User: The target is the KEOPS complex Pcc1-like subunit from Halobacteria: MNRQTATVVATLTVRVPLGASGSLVDGAARVVDRTGAVARLEELTVRTVAPGLNDTTVDCRVRFEPADDASDERVRARLEDGVGVLAVEAVDSVEGDPPVVDTDPVRTG

The starting binder is a nanobody: QLQLVESGGGLVQAGGSMRLSCAASRNIGSNPMGWHRQAPGKQRELVAKIVDDSAVYADSVKGRFTISRDNTKNTVYLQMNSLKVEDTAVYYCAAESLSGIKTYWGQGTQVTVSS

Here is the predicted structure of the unmutated complex.
């Protein structure tokens, strides 16, 4: 059986400090990536931004490989516990393709 | 291109210790880095990762494994103590790119824990 690694799609609001390295996308990705919910971040799309004095609030949609096989409710809790995570609006587990190691560039990407 | 080279794997008795190293081909700065593993017939799973000053561990390894980083050598380490037969797997180093969302993987190193 060709069992696929689980994938989570979530929408959440994060705080990106002024002066964070890289782009705003890089800063938001780092906030999400450091949570206990995320094994590996796959995509982040910025939906809206709200600039502030010391930071920018970023509403984004993320796609990631979860750290374990936790329920959506537990994944939400882990995201909500993340430093810089202001709110989690939605969490949905979906099936993804099997993971591919970068040392094997065959068509599975 | 970022290349990652793992070393330190091999055969060890249950209860023993082993240290894995992953050297990056260039300065990795504060790039998120980590270790994943894949046992035969199982999905690859997170073992540990380090993002800035934070470390995240899989529940199955908490208290036994420690991830650390030496920026002067562009190297991340995984210290594995109290090894169990269930820890047997190919261990892969991973790094995440700052300029986009991309994961770079090492070739993997075999860790075999015998009882």
């Amino acid at each position: 059986m060709n069992r696929q690694t689980a994938t989570v799609v979530a929408t959440l609001t994060v705080r990106v400090p002024l002066g964070a390295s890289g782009s705003l996308v890089d800063g938001a990705a780092r906030v999400v990536d450091r949570t206990g919910a995320v094994a590996r971040l796959e995509e982040l799309t910025v939906r809206t931004v709200a600039p502030g004095l010391n930071d920018t609030t970023v509403d984004c949609r993320v796609r990631f490989e979860p750290a374990d096989d936790a329920s959506d409710e537990r994944v939400r809790a882990r995201l909500e516990d993340g430093v810089g995570v202001l709110a989690v609006e939605a969490v949905d587990s979906v099936e993804g393709d099997p993971p591919v190691v970068d040392t094997d560039p065959v068509r599975t990407g | 291109q970022l290349q990652l080279v793992e070393s330190g794997g091999g055969l060890v008795q249950a209860g023993g210790s082993m240290r894995l190293s992953c050297a990056a081909s260039r300065n990795i700065g504060s790039n998120p880095m980590g270790w994943h593993r894949q046992a035969p017939g199982k999905q690859r799973e997170l073992v540990a990762k380090i993002v800035d000053d934070s470390a995240v561990y899989a529940d199955s390894v908490k208290g036994r494994f420690t991830i650390s980083r030496d920026n002067t050598k562009n190297t991340v380490y995984l210290q594995m103590n109290s090894l169990k037969v269930e820890d047997t797997a190919v261990y892969y180093c991973a790094a995440e790119s700052l300029s986009g969302i991309k994961t770079y993987w090492g070739q993997g190193t075999q860790v075999t824990v015998s009882s």

Where does it sit?

Expert: It spans helix and strand residues of the target. Numbering is sequential along each chain, not by an antibody scheme. In the binder's CDR2, Lys49 forms a salt bridge with target Asp33, and Asp52 pairs with target Arg30 and Arg34. In CDR3, Ile101 lies along target residues Leu41 to Leu44, and Thr103 rests against target Arg40. These structures and the binding effects that follow, however plausible, are computed rather than measured.

User: What does Ser30Ile + Thr103Glu do to the binder?

Expert: Predicted binding is much weaker. Ser30, in CDR1, only grazes target Arg30, while Thr103 contacts target Arg40. Glutamate might seem a natural partner for that arginine, but the mutant cannot be placed reliably, and neither substitution can be blamed alone.

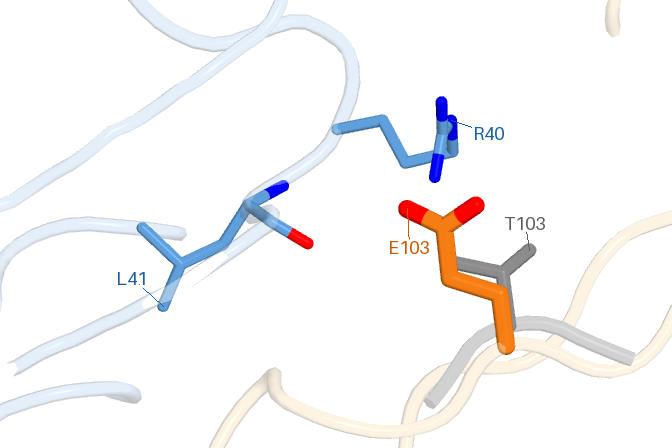
Thr103Glu laid onto the earlier pose, with the old side chain gray, the new one orange, and target Arg40 and Leu41 blue. Only one of the repeated predictions is pictured each time, with dashes for its possible hydrogen bonds; a bond that most other predictions lack is treated as absent in the text.

User: And Thr103Asp alone?

Expert: It is expected to reduce affinity sharply. Threonine's contact with target Arg40 gives way to no dependable binding mode, so a nearby positive charge is apparently not enough to make an acid fit. The starting design remains the incumbent, the best so far.

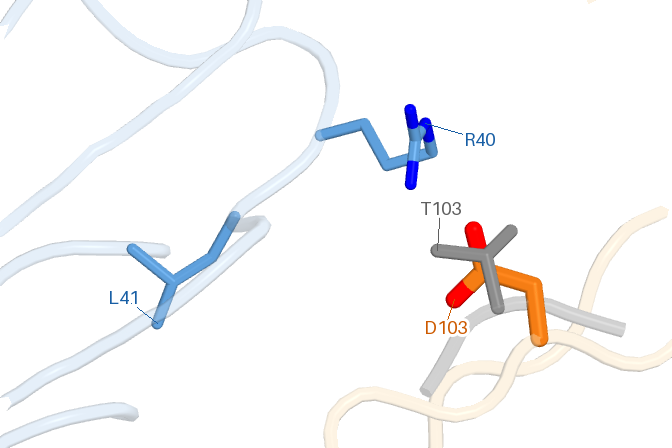
Thr103Asp beside target Arg40 and Leu41.

User: What about Val56Thr, in CDR2?

Expert: This mutant is expected to be a far weaker binder. Val56 brushes target Arg34, Thr35 and Gly36. Threonine keeps the shape but swaps a methyl for a hydroxyl, and no convincing complex emerges. Such light contacts do not explain so large a loss.

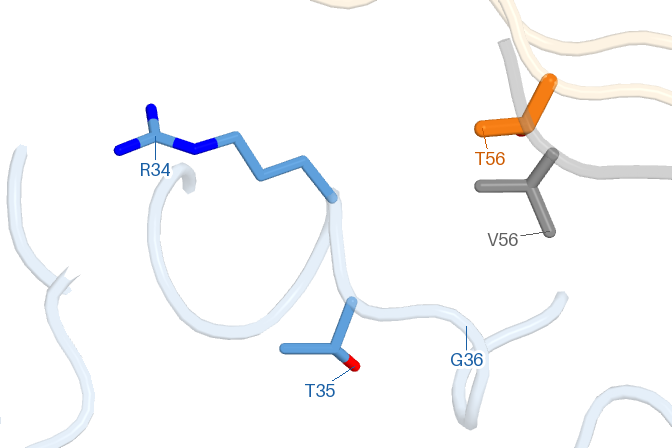
Val56Thr near target Arg34, Thr35 and Gly36.

User: How does Ser54Glu + Ile101Leu fare?

Expert: The pair is expected to enhance affinity, and becomes the incumbent. In CDR2, Ser54 has no steady partner, whereas Glu54 reaches target Arg34, without a salt bridge. Leu101 still lies along target Leu41, Glu42 and Glu43 but leaves Leu44. Binder Leu98 gains contact with target Asp26 and hydrogen-bonds through its own backbone to target Arg30, while binder Trp105 loses target Arg40. Longer reach at 54 or different branching at 101 could be responsible.

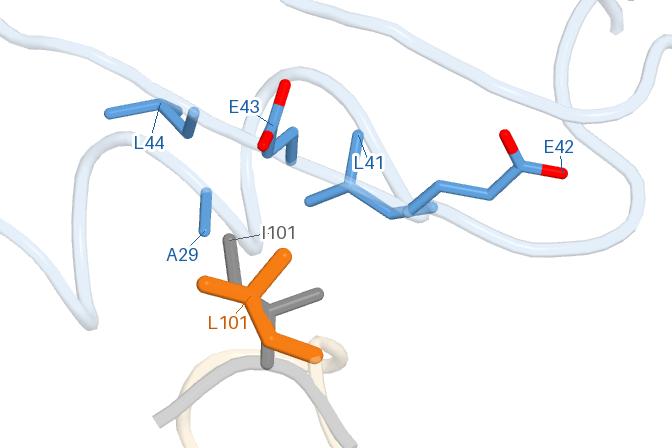
Ile101Leu with target Ala29 and Leu41 to Leu44.

User: On that background, what about Glu96Ala + Thr103Pro?

Expert: Predicted binding is far weaker, with no trustworthy pose. Alanine removes a CDR3 negative charge close to target Asp33, which looks helpful. But replacing Thr103, now only skimming target Arg40, with proline restricts the backbone and may distort the loop. The two effects cannot be separated.

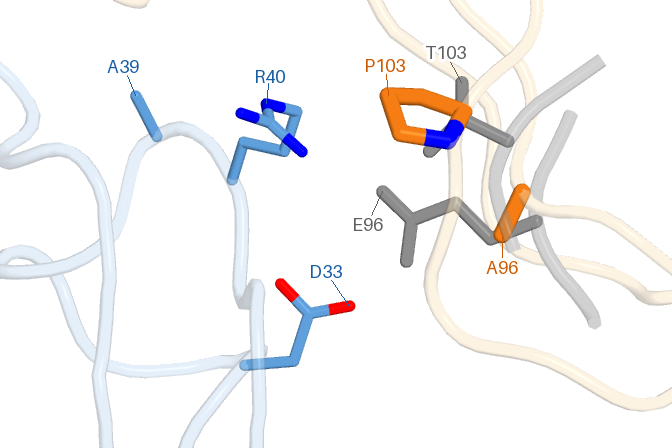
Glu96Ala + Thr103Pro near target Asp33, Ala39 and Arg40.

User: What happens with Glu54Met + Thr103Tyr?

Expert: This is expected to be a stronger binder, and both substitutions join Leu101 in the incumbent. Met54 keeps the contact with target Arg34 and adds target Val83, a suitable partner for a nonpolar chain. Tyr103 settles against target Arg40 and hydrogen-bonds to the backbone of target Leu41, plausibly because it offers a broad ring and a far-reaching hydroxyl. Binder Lys49 also nestles against target Asp33. Either substitution, or both, may supply the gain.

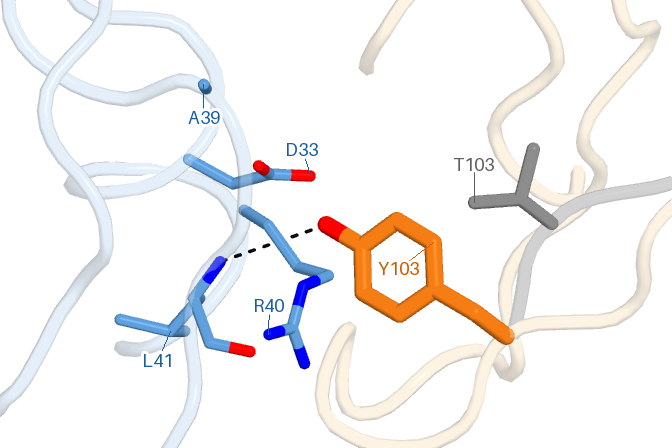
Thr103Tyr with target Asp33, Ala39, Arg40 and Leu41.

User: And Val56His + Glu96Gln?

Expert: Together they are expected to reduce affinity greatly. Val56 now rests on target Arg34, where histidine would be larger and more polar. Glutamine neutralizes the charge near target Asp33, yet the mutant finds no reliable placement, leaving the cause open.

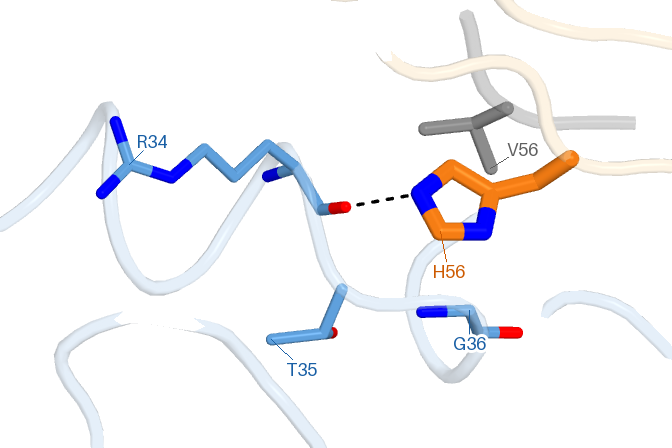
Val56His beside target Arg34, Thr35 and Gly36.

User: What does Val51Tyr + Met54Gln do?

Expert: Predicted binding is much weaker. In CDR2, Val51 fits against target Arg30, Asp33 and Arg34. Tyrosine keeps only Arg34, adding a hydrogen bond to its backbone, and Gln54 holds neither of methionine's contacts. The binder shifts: its Leu46 meets target Ala67 and its Tyr103 hydrogen-bonds to target Asp33, but its Asp52 loses the salt bridge to target Arg30 and its Val56 leaves target Arg34. The new contacts seemingly cannot repay a loosened grip on the helix.

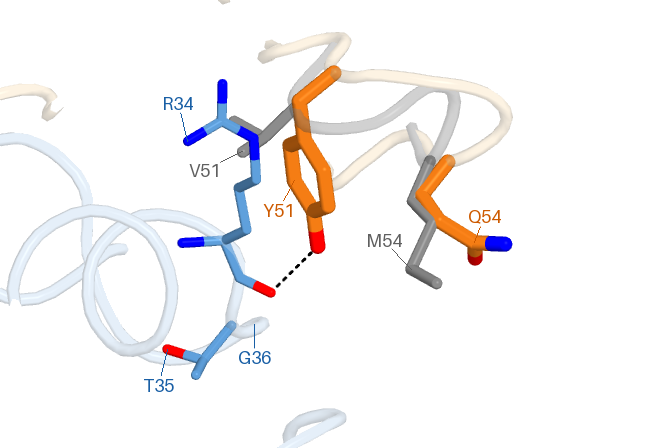
Val51Tyr + Met54Gln, with the old binder laid onto the new pose, near target Arg34, Thr35 and Gly36.

User: What about Val56His by itself?

Expert: It is expected to be a much weaker binder. There is again no credible pose, so histidine suffices for the loss without Glu96Gln. It may fit poorly where valine meets target Arg34.

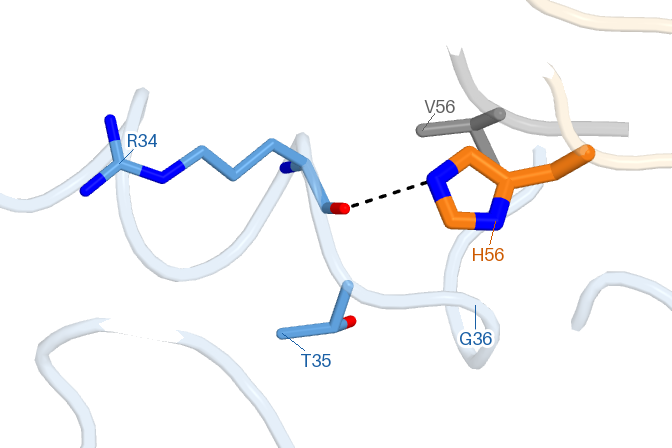
Val56His with target Arg34, Thr35 and Gly36.

User: How about Met54Lys + Leu101Ile?

Expert: These are expected to reduce affinity steeply. Lysine would put a positive charge where methionine touches target Arg34 and Val83, and isoleucine changes the branching against the target strand. Repulsion is plausible, but there is no dependable complex to confirm it.

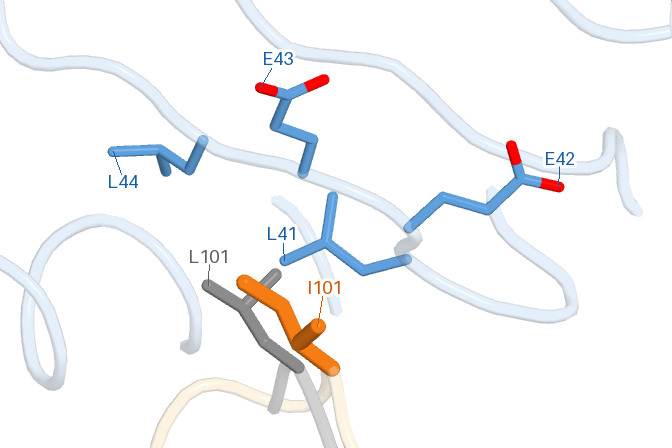
Leu101Ile along target Leu41, Glu42, Glu43 and Leu44.

User: And Val56Ser + Ser99Arg?

Expert: Predicted binding is far weaker, and the mutant's placement is uncertain. Serine offers target Arg34 less nonpolar surface than valine does. Ser99, in CDR3, lightly touches target Asp26, Ala29 and Leu41; arginine could in principle pair with that aspartate, but might be too bulky. Neither substitution is isolated here.

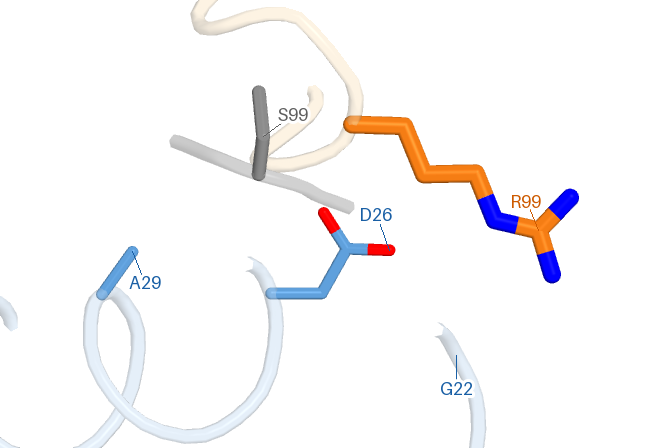
Ser99Arg near target Gly22, Asp26 and Ala29.

User: What comes of Met54Glu + Leu101Ile?

Expert: The mutant is expected to be a far weaker binder. Glu54 loses target Val83 and only grazes target Arg34, despite their opposite charges. Ile101 touches the same strand residues as leucine, and the backbone of binder Ser99 gains a hydrogen bond to target Asp26. This points toward lost packing at 54, though isoleucine may contribute.

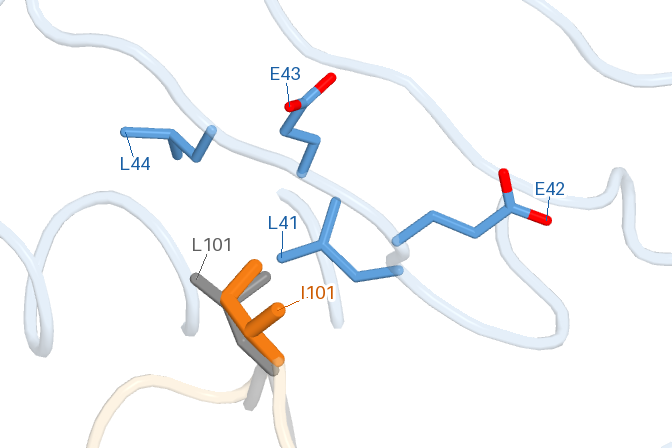
Leu101Ile beside target Leu41 to Leu44.

User: What about Val56Asn + Leu98Tyr?

Expert: Predicted binding is weaker. Asn56 trades valine's packing against target Arg34 for a hydrogen bond to that residue's backbone and contact with target Gly36. In CDR3, Tyr98 touches target Asp26 and Arg30 but lacks leucine's backbone hydrogen bond. Binder Lys49 moves a hydrogen bond from the backbone of target Asp33 to that of Ala39, binder Leu46 gains target Ala67, and binder Met54 loses target Val83. The exchange appears unfavorable overall.

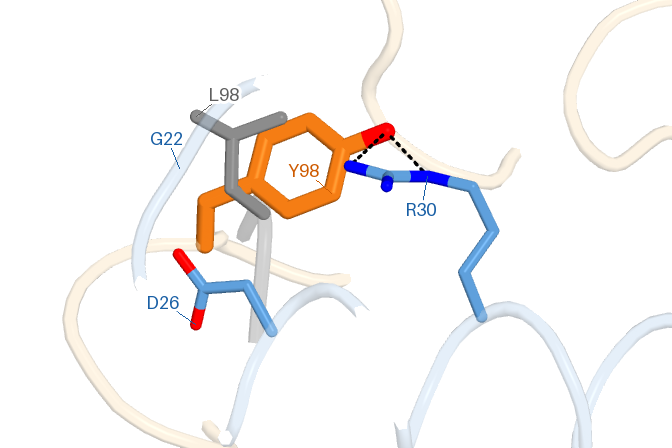
Leu98Tyr with target Gly22, Asp26 and Arg30.

User: What does Ala55Thr do?

Expert: It is expected to reduce affinity greatly. Neither side chain at this CDR2 position steadily touches the target, yet packing is lost between binder Lys49 and target Asp33, binder Met54 and target Val83, and binder Val56 and target Arg34. The larger, branched threonine may disturb the loop that presents them.

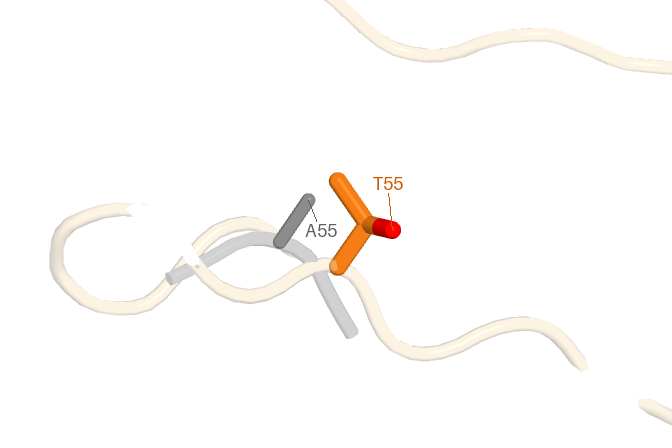
Ala55Thr, with no target residue close enough to draw.

User: And Met54Ile?

Expert: Predicted binding is stronger, making this mutant the incumbent. Isoleucine touches target Arg34 and Val83 just as methionine does, so the contacts alone do not explain the gain. Its less flexible side chain may give up less freedom on binding.

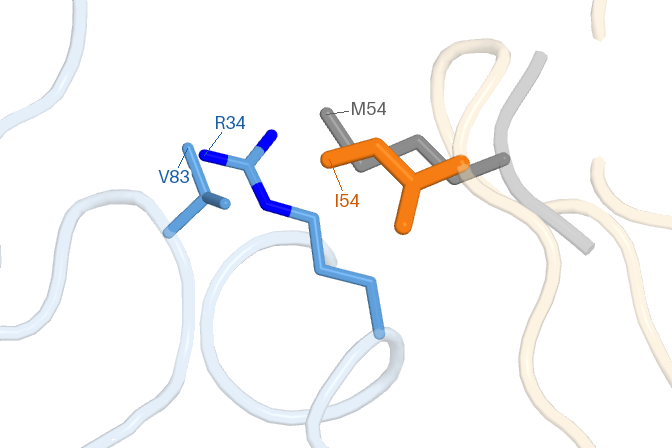
Met54Ile beside target Arg34 and Val83.

User: How does Asp52Phe fare?

Expert: It is expected to be a much weaker binder. Asp52 forms salt bridges with target Arg30 and Arg34. An aromatic ring can stack against arginine but cannot supply that charge pairing, and no reliable pose remains.

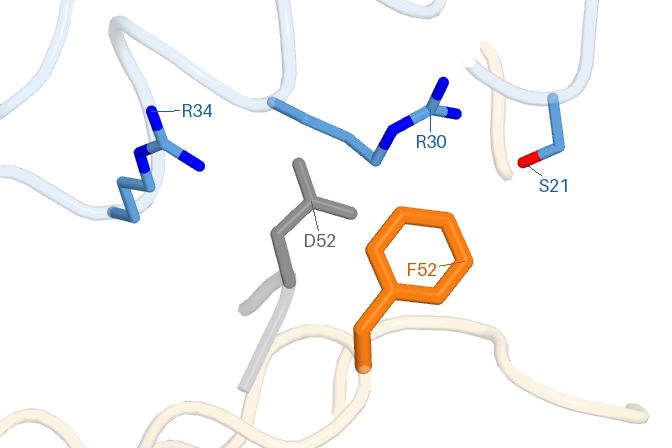
Asp52Phe near target Ser21, Arg30 and Arg34.

User: What about Asp52Tyr?

Expert: This too is expected to reduce affinity sharply, leaving no convincing complex. Adding a hydroxyl to the ring does not rescue it, suggesting that the target's arginines favor aspartate's charge, its small size, or both.

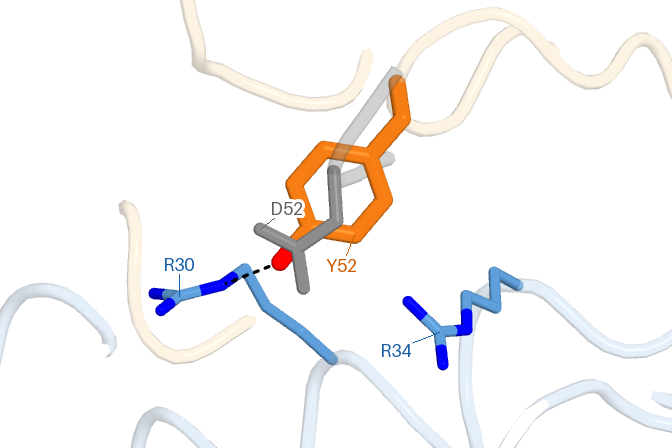
Asp52Tyr with target Arg30 and Arg34.

User: Which design is best overall?

Expert: The incumbent carrying Ser54Ile + Ile101Leu + Thr103Tyr relative to the start: QLQLVESGGGLVQAGGSMRLSCAASRNIGSNPMGWHRQAPGKQRELVAKIVDDIAVYADSVKGRFTISRDNTKNTVYLQMNSLKVEDTAVYYCAAESLSGLKYYWGQGTQVTVSS

Its predicted binding is far stronger than the starting design's, and its interface is modelled with moderate confidence.

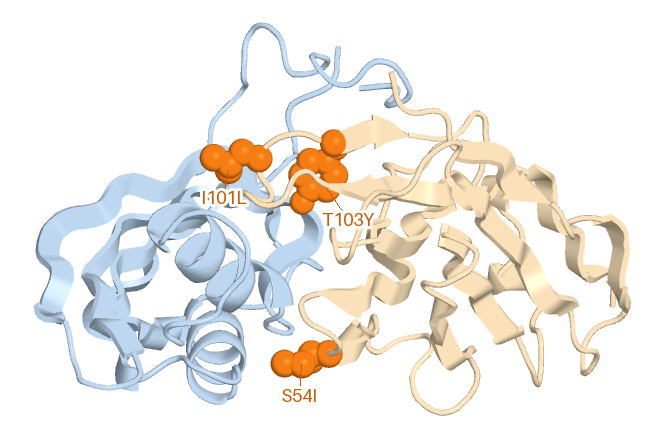
The whole complex, with the target pale blue, the binder pale orange, and the side chains of Ser54Ile + Ile101Leu + Thr103Tyr as orange spheres.

User: So what does this target want from a binder?

Expert: At the target helix, the predictions favor specific charge pairs flanked by compact nonpolar side chains. Binder Lys49 pairs with target Asp33, and binder Asp52 with target Arg30 and Arg34. The binder's Val51, Ile54 and Val56 gather around target Arg34, with Ile54 also reaching target Val83. Isoleucine over methionine at 54 is the only gain traced to a single substitution.

Along the target strand, they favor binder Leu101 against target Leu41 to Glu43, and binder Tyr103, which covers target Arg40 and hydrogen-bonds to the neighboring backbone, though each arrives alongside another substitution. Supporting contacts come from binder Leu98 at target Asp26 and Arg30, framework Leu46 at target Ala39, and framework Asp59, which forms salt bridges with target Arg74 and Arg78.

In the binder, the predictions disfavor aromatic rings at 52, threonine at 55, polar replacements at 56 and aspartate at 103. With less certainty, since the evidence comes from paired substitutions, they also disfavor tyrosine at 51, glutamate or proline at 103, and trading a nonpolar residue at 54 for a polar or charged one. An extra hydrogen bond or a nearby opposite charge does not by itself ensure stronger predicted binding, especially when CDR2 packing is lost.